# Nanobody mutations at the surface of an ArsR family regulator

A single tyrosine stands among the aliphatic and polar side chains of a largely helical site on the target, an ArsR family transcriptional regulator from a Candidatus Woesearchaeota archaeon. The binder designed against it was a 126-residue nanobody. All structures and binding outcomes described here were computed, and none was checked by experiment.

Target sequence: MPKIGEKKIKKIKEEVLALLYDSPMNPLFTSKIADEIIRDEEFTLKILKELYTDGLINEIKTNQTGREFLARRKWTLKPTVYAQYKQLINH

Starting nanobody: QVQLQESGGGLVQAGGSLRLSCAASGSISGIIIMGWYRQAPGKEREFVAGINLFDRTYYADSVKGRFTISRDNAKNTVYLQMNSLKPEDTAVYYCAVFDPDGDSDPSNPDGGFNYWGQGTQVTVSS

The predicted pose of the binder on its target:
């Protein structure tokens, strides 16, 4: 049984980044991203954590003053990342 | 701090080829885009090619189909293969990298690439 290859993971990561690029001022829930890329939420969360570790995206917690353990995570491109990609795409 | 070391510039006849290299060292783990810019005499610096950490590439229209950006597996060296060179490609070529959490570049107020090489001259003769 083959593992998901590095090339396929990179393409999935680019699909996620494209989705976030199209929504720069409206952070997206993990569940919404999973629906859009047609993957389960556990896999999608793993991809998002890798993108976060790579320095590309921010995690936005909904009001977390200790009240909502079930609050879903939202994700957005870092503003500087968005600005740089916008420049590269529209050169 | 990131240090960029460029190589591969020189003089070449029109229609010829050159391959530029740029090695990044220092605090490089946050770099998400590496690329090339160029500046001809009397002109503004312009984007040439870029590659992100997932190997998506970006090209200026003027070089599409002629130039190819790539990088090594360690992701700390970027290459620019320049084919079918024309006299208008004559410029100083700069390697640059973007780290969204890196030091600010005061010469680029709009948040562009924040670390730059010293540049290498490419001259294409008729």
């Amino acid at each position: 049984m083959p593992k998901i290859g590095e090339k396929k993971i990179k393409k999935i990561k680019e699909e996620v980044l494209a989705l976030l690029y199209d929504s720069p001022m409206n952070p997206l829930f993990t569940s919404k991203i999973a629906d859009e890329i047609i993957r389960d939420e556990e896999f999608t969360l793993k991809i998002l954590k890798e993108l976060y570790t790579d320095g590309l995206i921010n995690e936005i917690k909904t009001n977390q003053t200790g009240r909502e353990f079930l609050a879903r995570r939202k994700w957005t491109l870092k503003p500087t990342v968005y600005a740089q990609y916008k420049q590269l795409i529209n050169h | 701090q990131v240090q960029l070391q460029e190589s591969g510039g020189g003089l070449v006849q029109a229609g010829g080829s050159l391959r530029l290299s740029c090695a990044a060292s220092g605090s490089i783990s946050g770099i998400i885009i590496m690329g090339w810019y160029r500046q001809a005499p009397g002109k503004e610096r312009e984007f040439v090619a870029g590659i992100n950490l997932f190997d998506r590439t970006y090209y200026a229209d003027s070089v599409k189909g002629r130039f190819t950006i790539s990088r090594d597996n360690a992701k700390n060296t970027v290459y620019l293969q320049m084919n079918s060179l024309k006299p208008e490609d004559t410029a100083v070529y700069y390697c640059a990298v973007f780290d969204p959490d890196g030091d600010s570049d005061p010469s680029n107020p709009d948040g562009g690439f924040n670390y730059w090489g010293q540049g290498t001259q490419v001259t294409v003769s008729s």

Residues are numbered sequentially along each chain, without an antibody numbering scheme. Each variant carried one nanobody mutation and was compared with the reference, the best design up to that point.

## 1. Pro106 to Ser

Pro106, in the nanobody's CDR3 loop, had no steady contact with the target. With Ser in its place, the variant was expected to bind about as tightly as the reference, which was retained.

Serine made no steady contact either, and nanobody Leu53 lost its packing on target Leu56. The proline ring's restraint on the backbone appeared to matter little here.

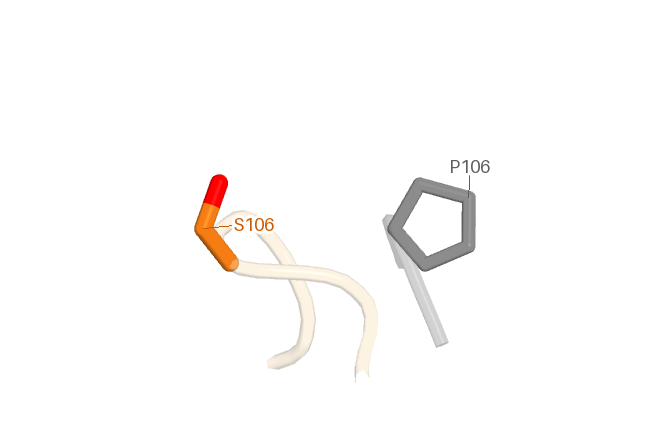
Pro106 to Ser, with the old binder laid onto the new pose, the old side chain gray and the new one orange; target residues, blue in the close-ups, are too distant to appear. The close-ups each come from a single predicted structure, whose polar contacts are dashed; some don't hold up in repeat predictions, and the text doesn't count them.

## 2. Gly111 to Arg

Gly111 of CDR3 only grazed target Gln84. Versus the reference, the Arg variant was predicted to be the weaker binder, and it was set aside.

Arginine likewise only brushed Gln84, and nanobody Leu53 again left target Leu56. The contacts did not explain the decline, although the loop may have needed glycine's flexibility.

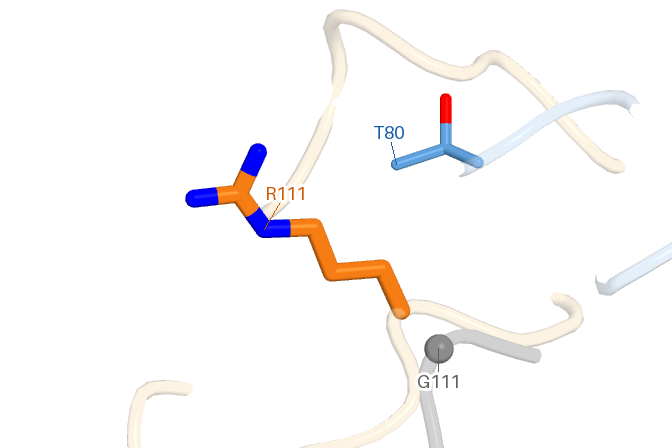
Gly111 to Arg, shown with target Thr80.

## 3. Asn52 to Leu

Asn52 of CDR2 formed hydrogen bonds to target Glu14 and Tyr85. Predicted binding worsened sharply with Leu, and the mutation was dropped.

The model could no longer place the nanobody reliably. Leucine is close to asparagine in size, but its side chain cannot form hydrogen bonds, so it probably left the Glu14 carboxylate without a needed partner.

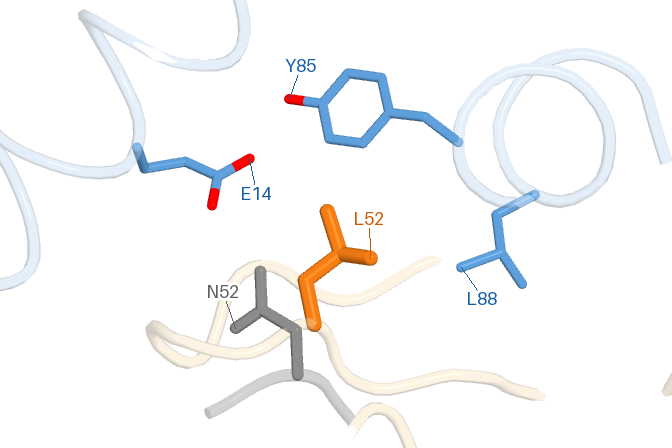
Asn52 to Leu, shown with target Glu14, Tyr85 and Leu88.

## 4. Phe98 to Tyr

Phe98 of CDR3 rested against target Thr80, Val81 and Gln84. In the calculations, the Tyr mutant looked like a large step backward and was discarded.

No trustworthy arrangement of the complex emerged. Tyrosine adds only a hydroxyl, which suggested that the ring's tip had little room or no suitable polar partner.

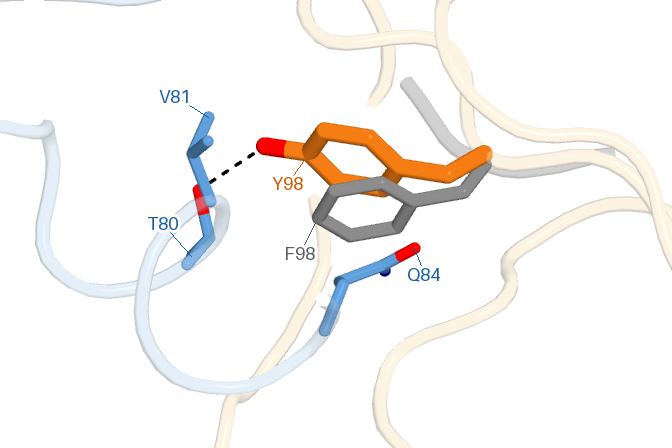
Phe98 to Tyr, shown with target Thr80, Val81 and Gln84.

## 5. Tyr58 to Ala

Tyr58 of CDR2 lay against target Tyr85 and Leu88. When the Ala variant was compared with the reference, its predicted binding was judged far worse, and it was rejected.

Its position on the target became uncertain. Cutting the side chain back to a methyl group presumably uncovered the hydrophobic face of this target helix.

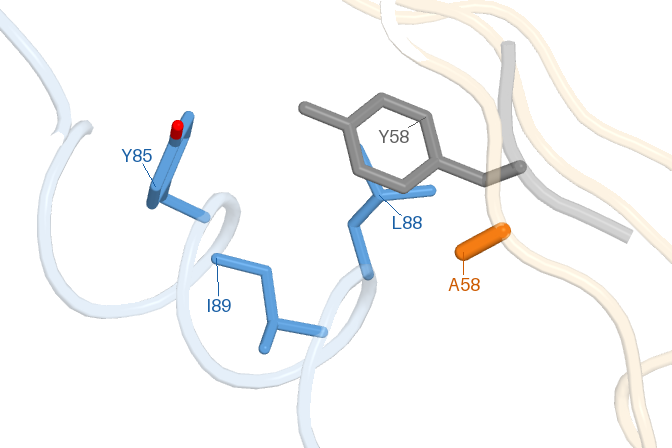
Tyr58 to Ala, shown with target Tyr85, Leu88 and Ile89.

## 6. Arg56 to Asn

Arg56 of CDR2 packed against target Glu14 and formed a salt bridge with it. The Asn variant was expected to bind more weakly than the reference and was not kept.

Asparagine still touched Glu14 and formed a hydrogen bond to it. Elsewhere in the nanobody, the Gly112 backbone gained a hydrogen bond to target Gln84, while Phe54 lost contact with Glu14. A short, neutral amide probably complemented the glutamate less well than a long, positive side chain.

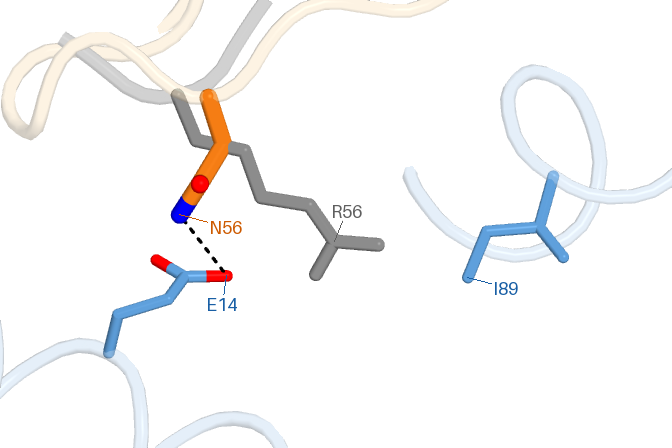
Arg56 to Asn, shown with target Glu14 and Ile89.

## 7. Tyr58 to Phe

Tyr58, the CDR2 ring against target Tyr85 and Leu88, was changed to Phe. Versus the reference, this variant was predicted to be the stronger binder, and it became the new reference.

Phe58 packed on target Leu88 and Ile89, while nanobody Leu53 lost contact with target Leu56. Removing the hydroxyl preserved the bulk that alanine had lacked and probably let the ring settle more comfortably against aliphatic side chains.

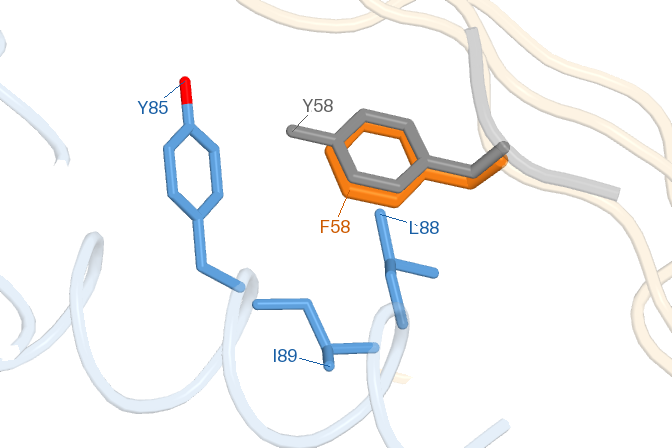
Tyr58 to Phe, shown with target Tyr85, Leu88 and Ile89.

## 8. Phe54 to Val

Phe54 of CDR2 sat in a target pocket lined by Lys10, Lys13, Glu14, Leu17, Leu51 and Leu56. Modeled binding worsened greatly with Val, so Phe54 stayed.

The calculation gave no dependable binding orientation. The pocket combines leucines with the hydrocarbon stems of charged residues, and valine, although hydrophobic, was probably too short to fill it.

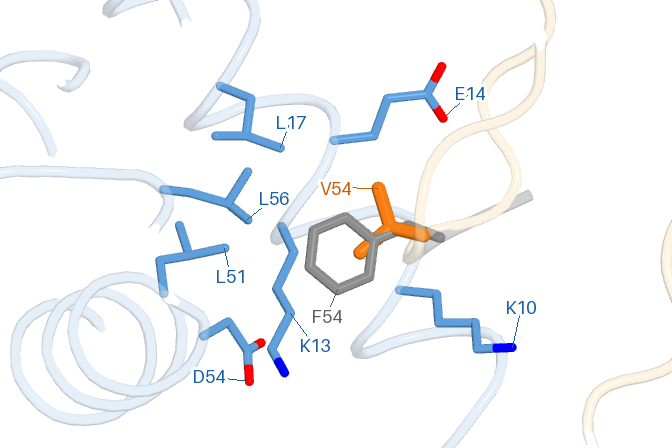
Phe54 to Val, shown with target Lys10, Lys13, Glu14, Leu17, Leu51, Asp54 and Leu56.

## 9. Phe54 to Leu

The same CDR2 phenylalanine, which spanned that pocket, was replaced by Leu. The mutant looked like a step backward in predicted affinity and was set aside.

The new side chain touched target Lys13 and Glu14 but missed Lys10 and the pocket's leucines. Nanobody Leu53 regained target Leu56, and the nanobody's Gly111 backbone lost a hydrogen bond to target Gln87. Leucine fared less badly than valine, consistent with partial filling of the pocket.

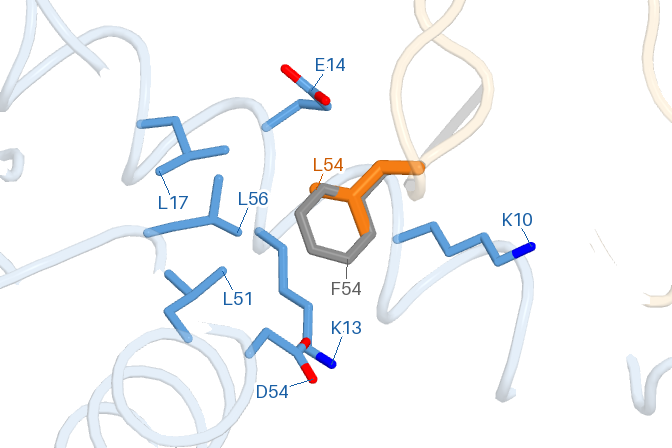
Leu in place of Phe54, shown with target Lys10, Lys13, Glu14, Leu17, Leu51, Asp54 and Leu56.

## 10. Arg56 to Tyr

In the current reference, Arg56 of CDR2 lay against target Glu14 and Ile89, without its earlier salt bridge. The Tyr variant's computed binding was judged far worse, and the arginine was retained.

The complex could not be modeled with confidence. Both replacements removed a positive charge near Glu14, and tyrosine's rigid ring may also have fitted poorly where a flexible chain had lain.

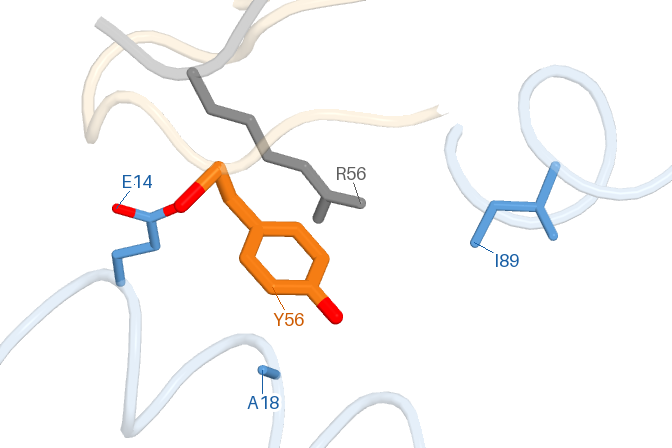
Arg56 to Tyr, shown with target Glu14, Ala18 and Ile89.

## 11. Phe113 to Leu

Phe113 of CDR3 packed against target Gln84. The Leu variant was expected to bind much more weakly than the reference and was discarded.

Leucine scarcely reached Gln84, and the hydrogen bond from the nanobody's Gly111 backbone to target Gln87 disappeared. The ring may have both covered the glutamine and supported the neighboring stretch of CDR3.

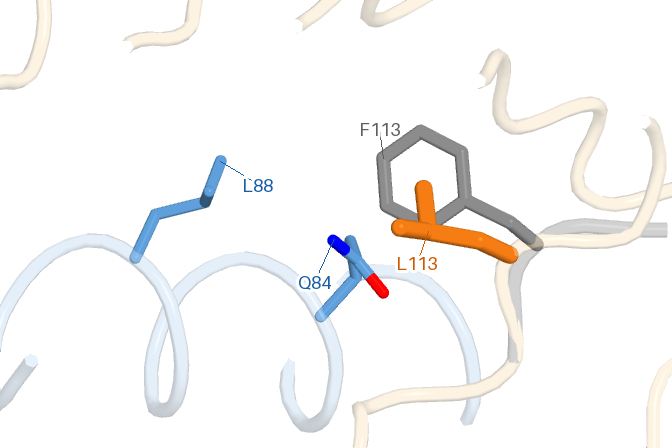
Phe113 to Leu, shown with target Gln84 and Leu88.

## 12. Phe58 to Gln

Phe58 of CDR2 covered target Leu88 and Ile89. Versus the reference, the Gln variant was predicted to be a much weaker binder, so Phe58 remained.

The model did not settle on a credible complex. A flexible, polar amide was probably a poor match for this hydrophobic patch, where phenylalanine, tyrosine and alanine had already pointed to a preference for a nonpolar ring.

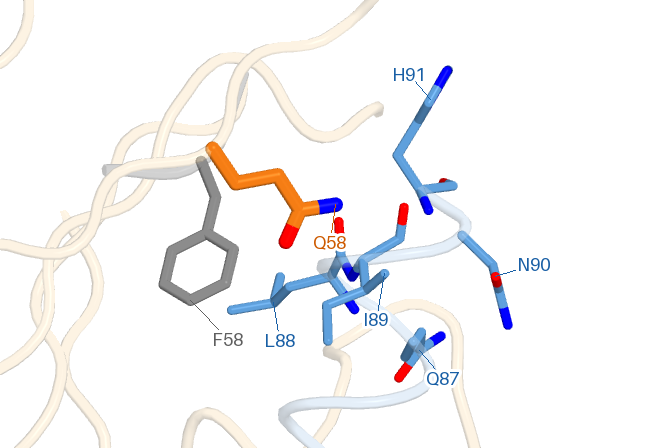
Phe58 to Gln, with the variant laid onto the earlier design's pose, beside target Gln87, Leu88, Ile89, Asn90 and His91.

## 13. Pro100 to Leu

Pro100 of CDR3 packed on target Val81 and formed a backbone hydrogen bond to target Thr80. Predicted binding worsened steeply with Leu, and the mutation was not adopted.

No reliable placement was found, leaving no contacts to explain the loss. Proline may have helped to hold the loop in shape in this particular design.

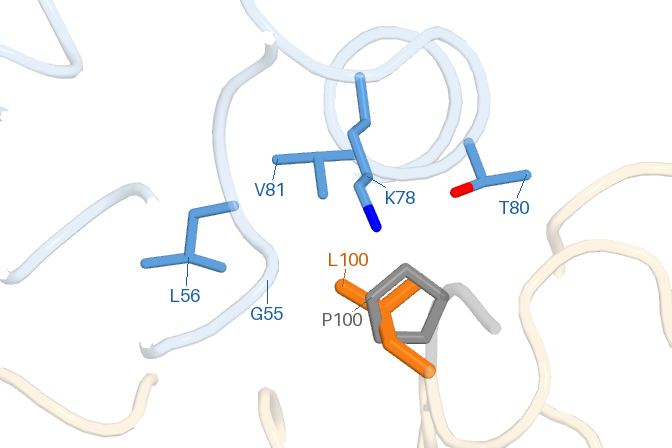
Pro100 to Leu, shown with target Gly55, Leu56, Lys78, Thr80 and Val81.

## 14. Phe54 to Asn

Phe54, the CDR2 occupant of the pocket containing target Leu17, Leu51 and Leu56, was changed to Asn. In the model, this looked like a major setback, and the reference stood.

The binding geometry was left unresolved. Small and polar, asparagine presumably could neither fill the pocket nor offset the cost of burying its amide among leucines.

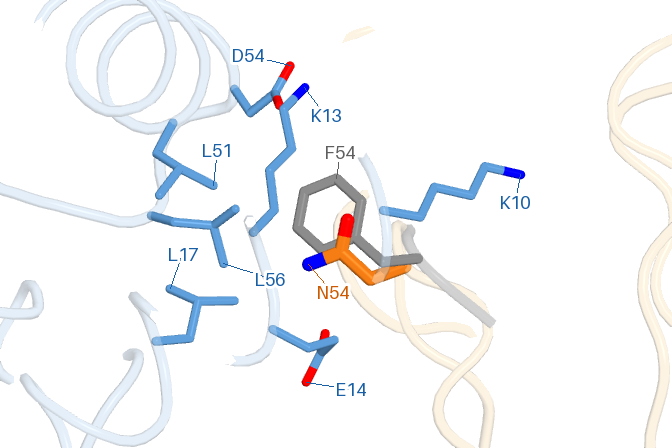
Phe54 to Asn, with the variant laid onto the earlier design's pose, beside target Lys10, Lys13, Glu14, Leu17, Leu51, Asp54 and Leu56.

## 15. Phe98 to Met

Phe98 of CDR3, in contact with target Thr80, Val81 and Gln84, was replaced by Met. The variant's predicted binding was judged far worse than that of the reference, and it was dropped.

Methionine kept Thr80 and Gln84 but lost Val81. Its flexible chain probably could not reproduce the broad, flat surface of the ring.

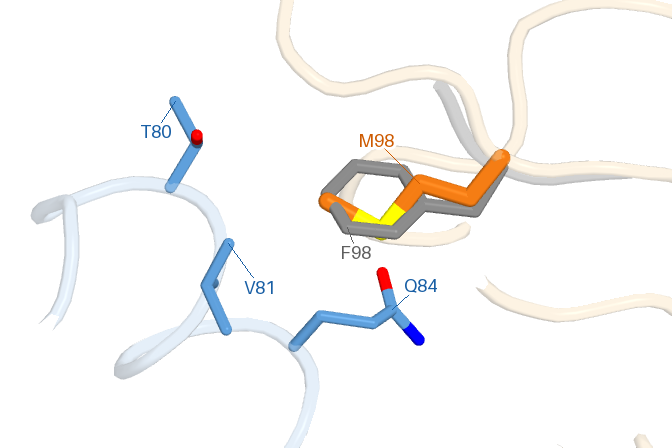
Phe98 to Met, shown with target Thr80, Val81 and Gln84.

## 16. Phe98 to Ile

The same CDR3 ring, against target Thr80, Val81 and Gln84, was exchanged for Ile. This variant was expected to bind far more weakly than the reference and was rejected.

Its docking position was indeterminate. Isoleucine is shorter and branches near the backbone. Together with tyrosine and methionine, it suggested that this position needed a close match in shape as well as hydrophobicity.

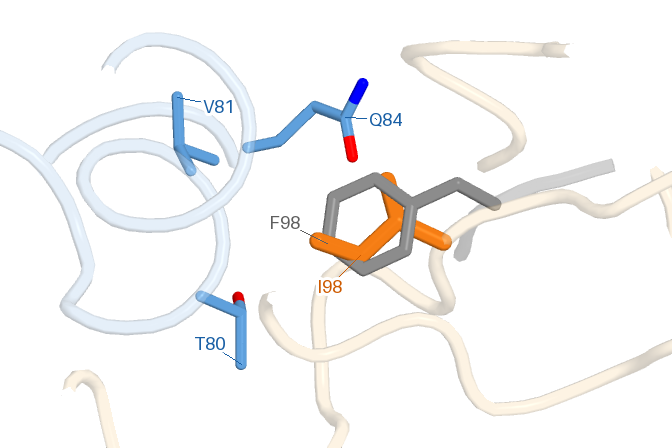
Phe98 to Ile, shown with target Thr80, Val81 and Gln84.

## 17. Asn52 to Thr

Asn52, the CDR2 hydrogen-bonding partner of target Glu14 and Tyr85, was changed to Thr. Versus the reference, the variant was predicted to be the stronger binder. It became the new reference, carrying both Thr52 and Phe58.

Threonine kept a hydrogen bond to Glu14 and packed against Tyr85. Elsewhere in the nanobody, Ile33 gained contact with target Gln84, Arg71 no longer lay near the like charge of target Lys10, and Gly111 lost its backbone hydrogen bond to target Gln87. Unlike leucine, threonine offers both a hydroxyl and a methyl group, which probably suited a position between a carboxylate and a ring.

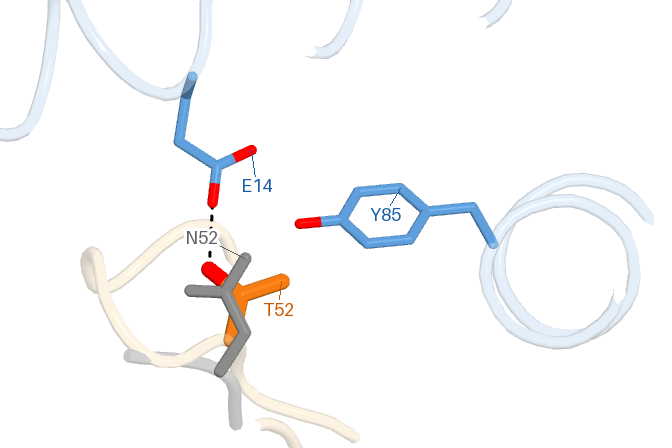
Asn52 to Thr, shown with target Glu14 and Tyr85.

## 18. Pro100 to Leu

Pro100 of CDR3 still touched target Val81 and formed its backbone hydrogen bond to target Thr80. With Leu now introduced alongside Thr52, predicted binding held about level, and the reference was retained.

Leu100 packed on target Gly55, while nanobody Pro106 gained packing on target Ala83 and a backbone hydrogen bond to Gln87. In exchange, nanobody Ile32, Ile33 and Phe98 lost contact with target Val81, Tyr85 and Thr80, respectively. The same mutation had been very damaging alongside Asn52, so Thr52 may have made the interface more tolerant, although the contacts did not show how.

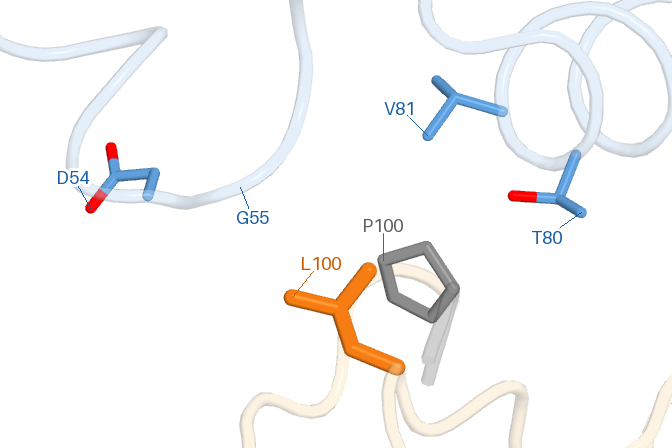
Pro100 to Leu in the Thr52 design, shown with target Asp54, Gly55, Thr80 and Val81.

## The final design

The best design combined Tyr58 to Phe with Asn52 to Thr. It was predicted to bind far better than the starting nanobody, and its interface was modeled with confidence.

Final nanobody: QVQLQESGGGLVQAGGSLRLSCAASGSISGIIIMGWYRQAPGKEREFVAGITLFDRTFYADSVKGRFTISRDNAKNTVYLQMNSLKPEDTAVYYCAVFDPDGDSDPSNPDGGFNYWGQGTQVTVSS

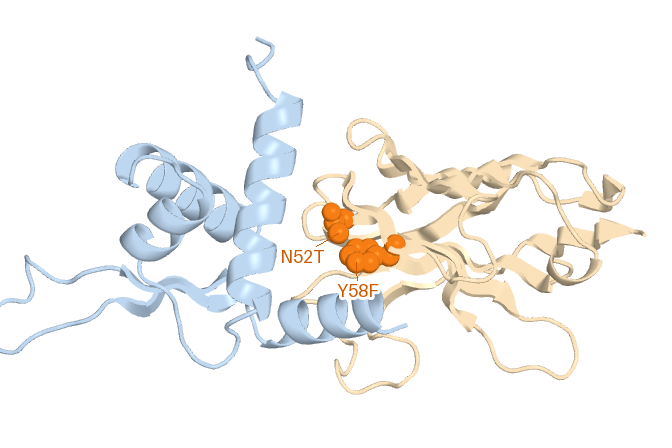
The whole final complex, with the target pale blue, the binder pale orange and the side chains that differ from the start as orange spheres.

## What the target wants from a binder

The predictions favored phenylalanine at four nanobody positions: 54 in the pocket formed around target Leu17, Leu51 and Leu56; 58 on target Leu88 and Ile89; 98 against target Thr80, Val81 and Gln84; and 113 over target Gln84. Near target Glu14, they favored a small hydrogen-bonding residue at position 52, preferably threonine, and arginine at position 56. The nanobody's salt bridges from Asp55 to target Lys10 and from Asp101 to target Lys78 were present in both the starting and final models but were never tested by mutation.

The calculations argued against replacing the four rings with smaller or aliphatic side chains, and against a ring hydroxyl at 58 or, especially, 98. They also disfavored leucine at 52, asparagine or tyrosine at 56, and arginine at 111. Position 106 tolerated serine, while leucine at 100 was at best neutral and depended on the surrounding design.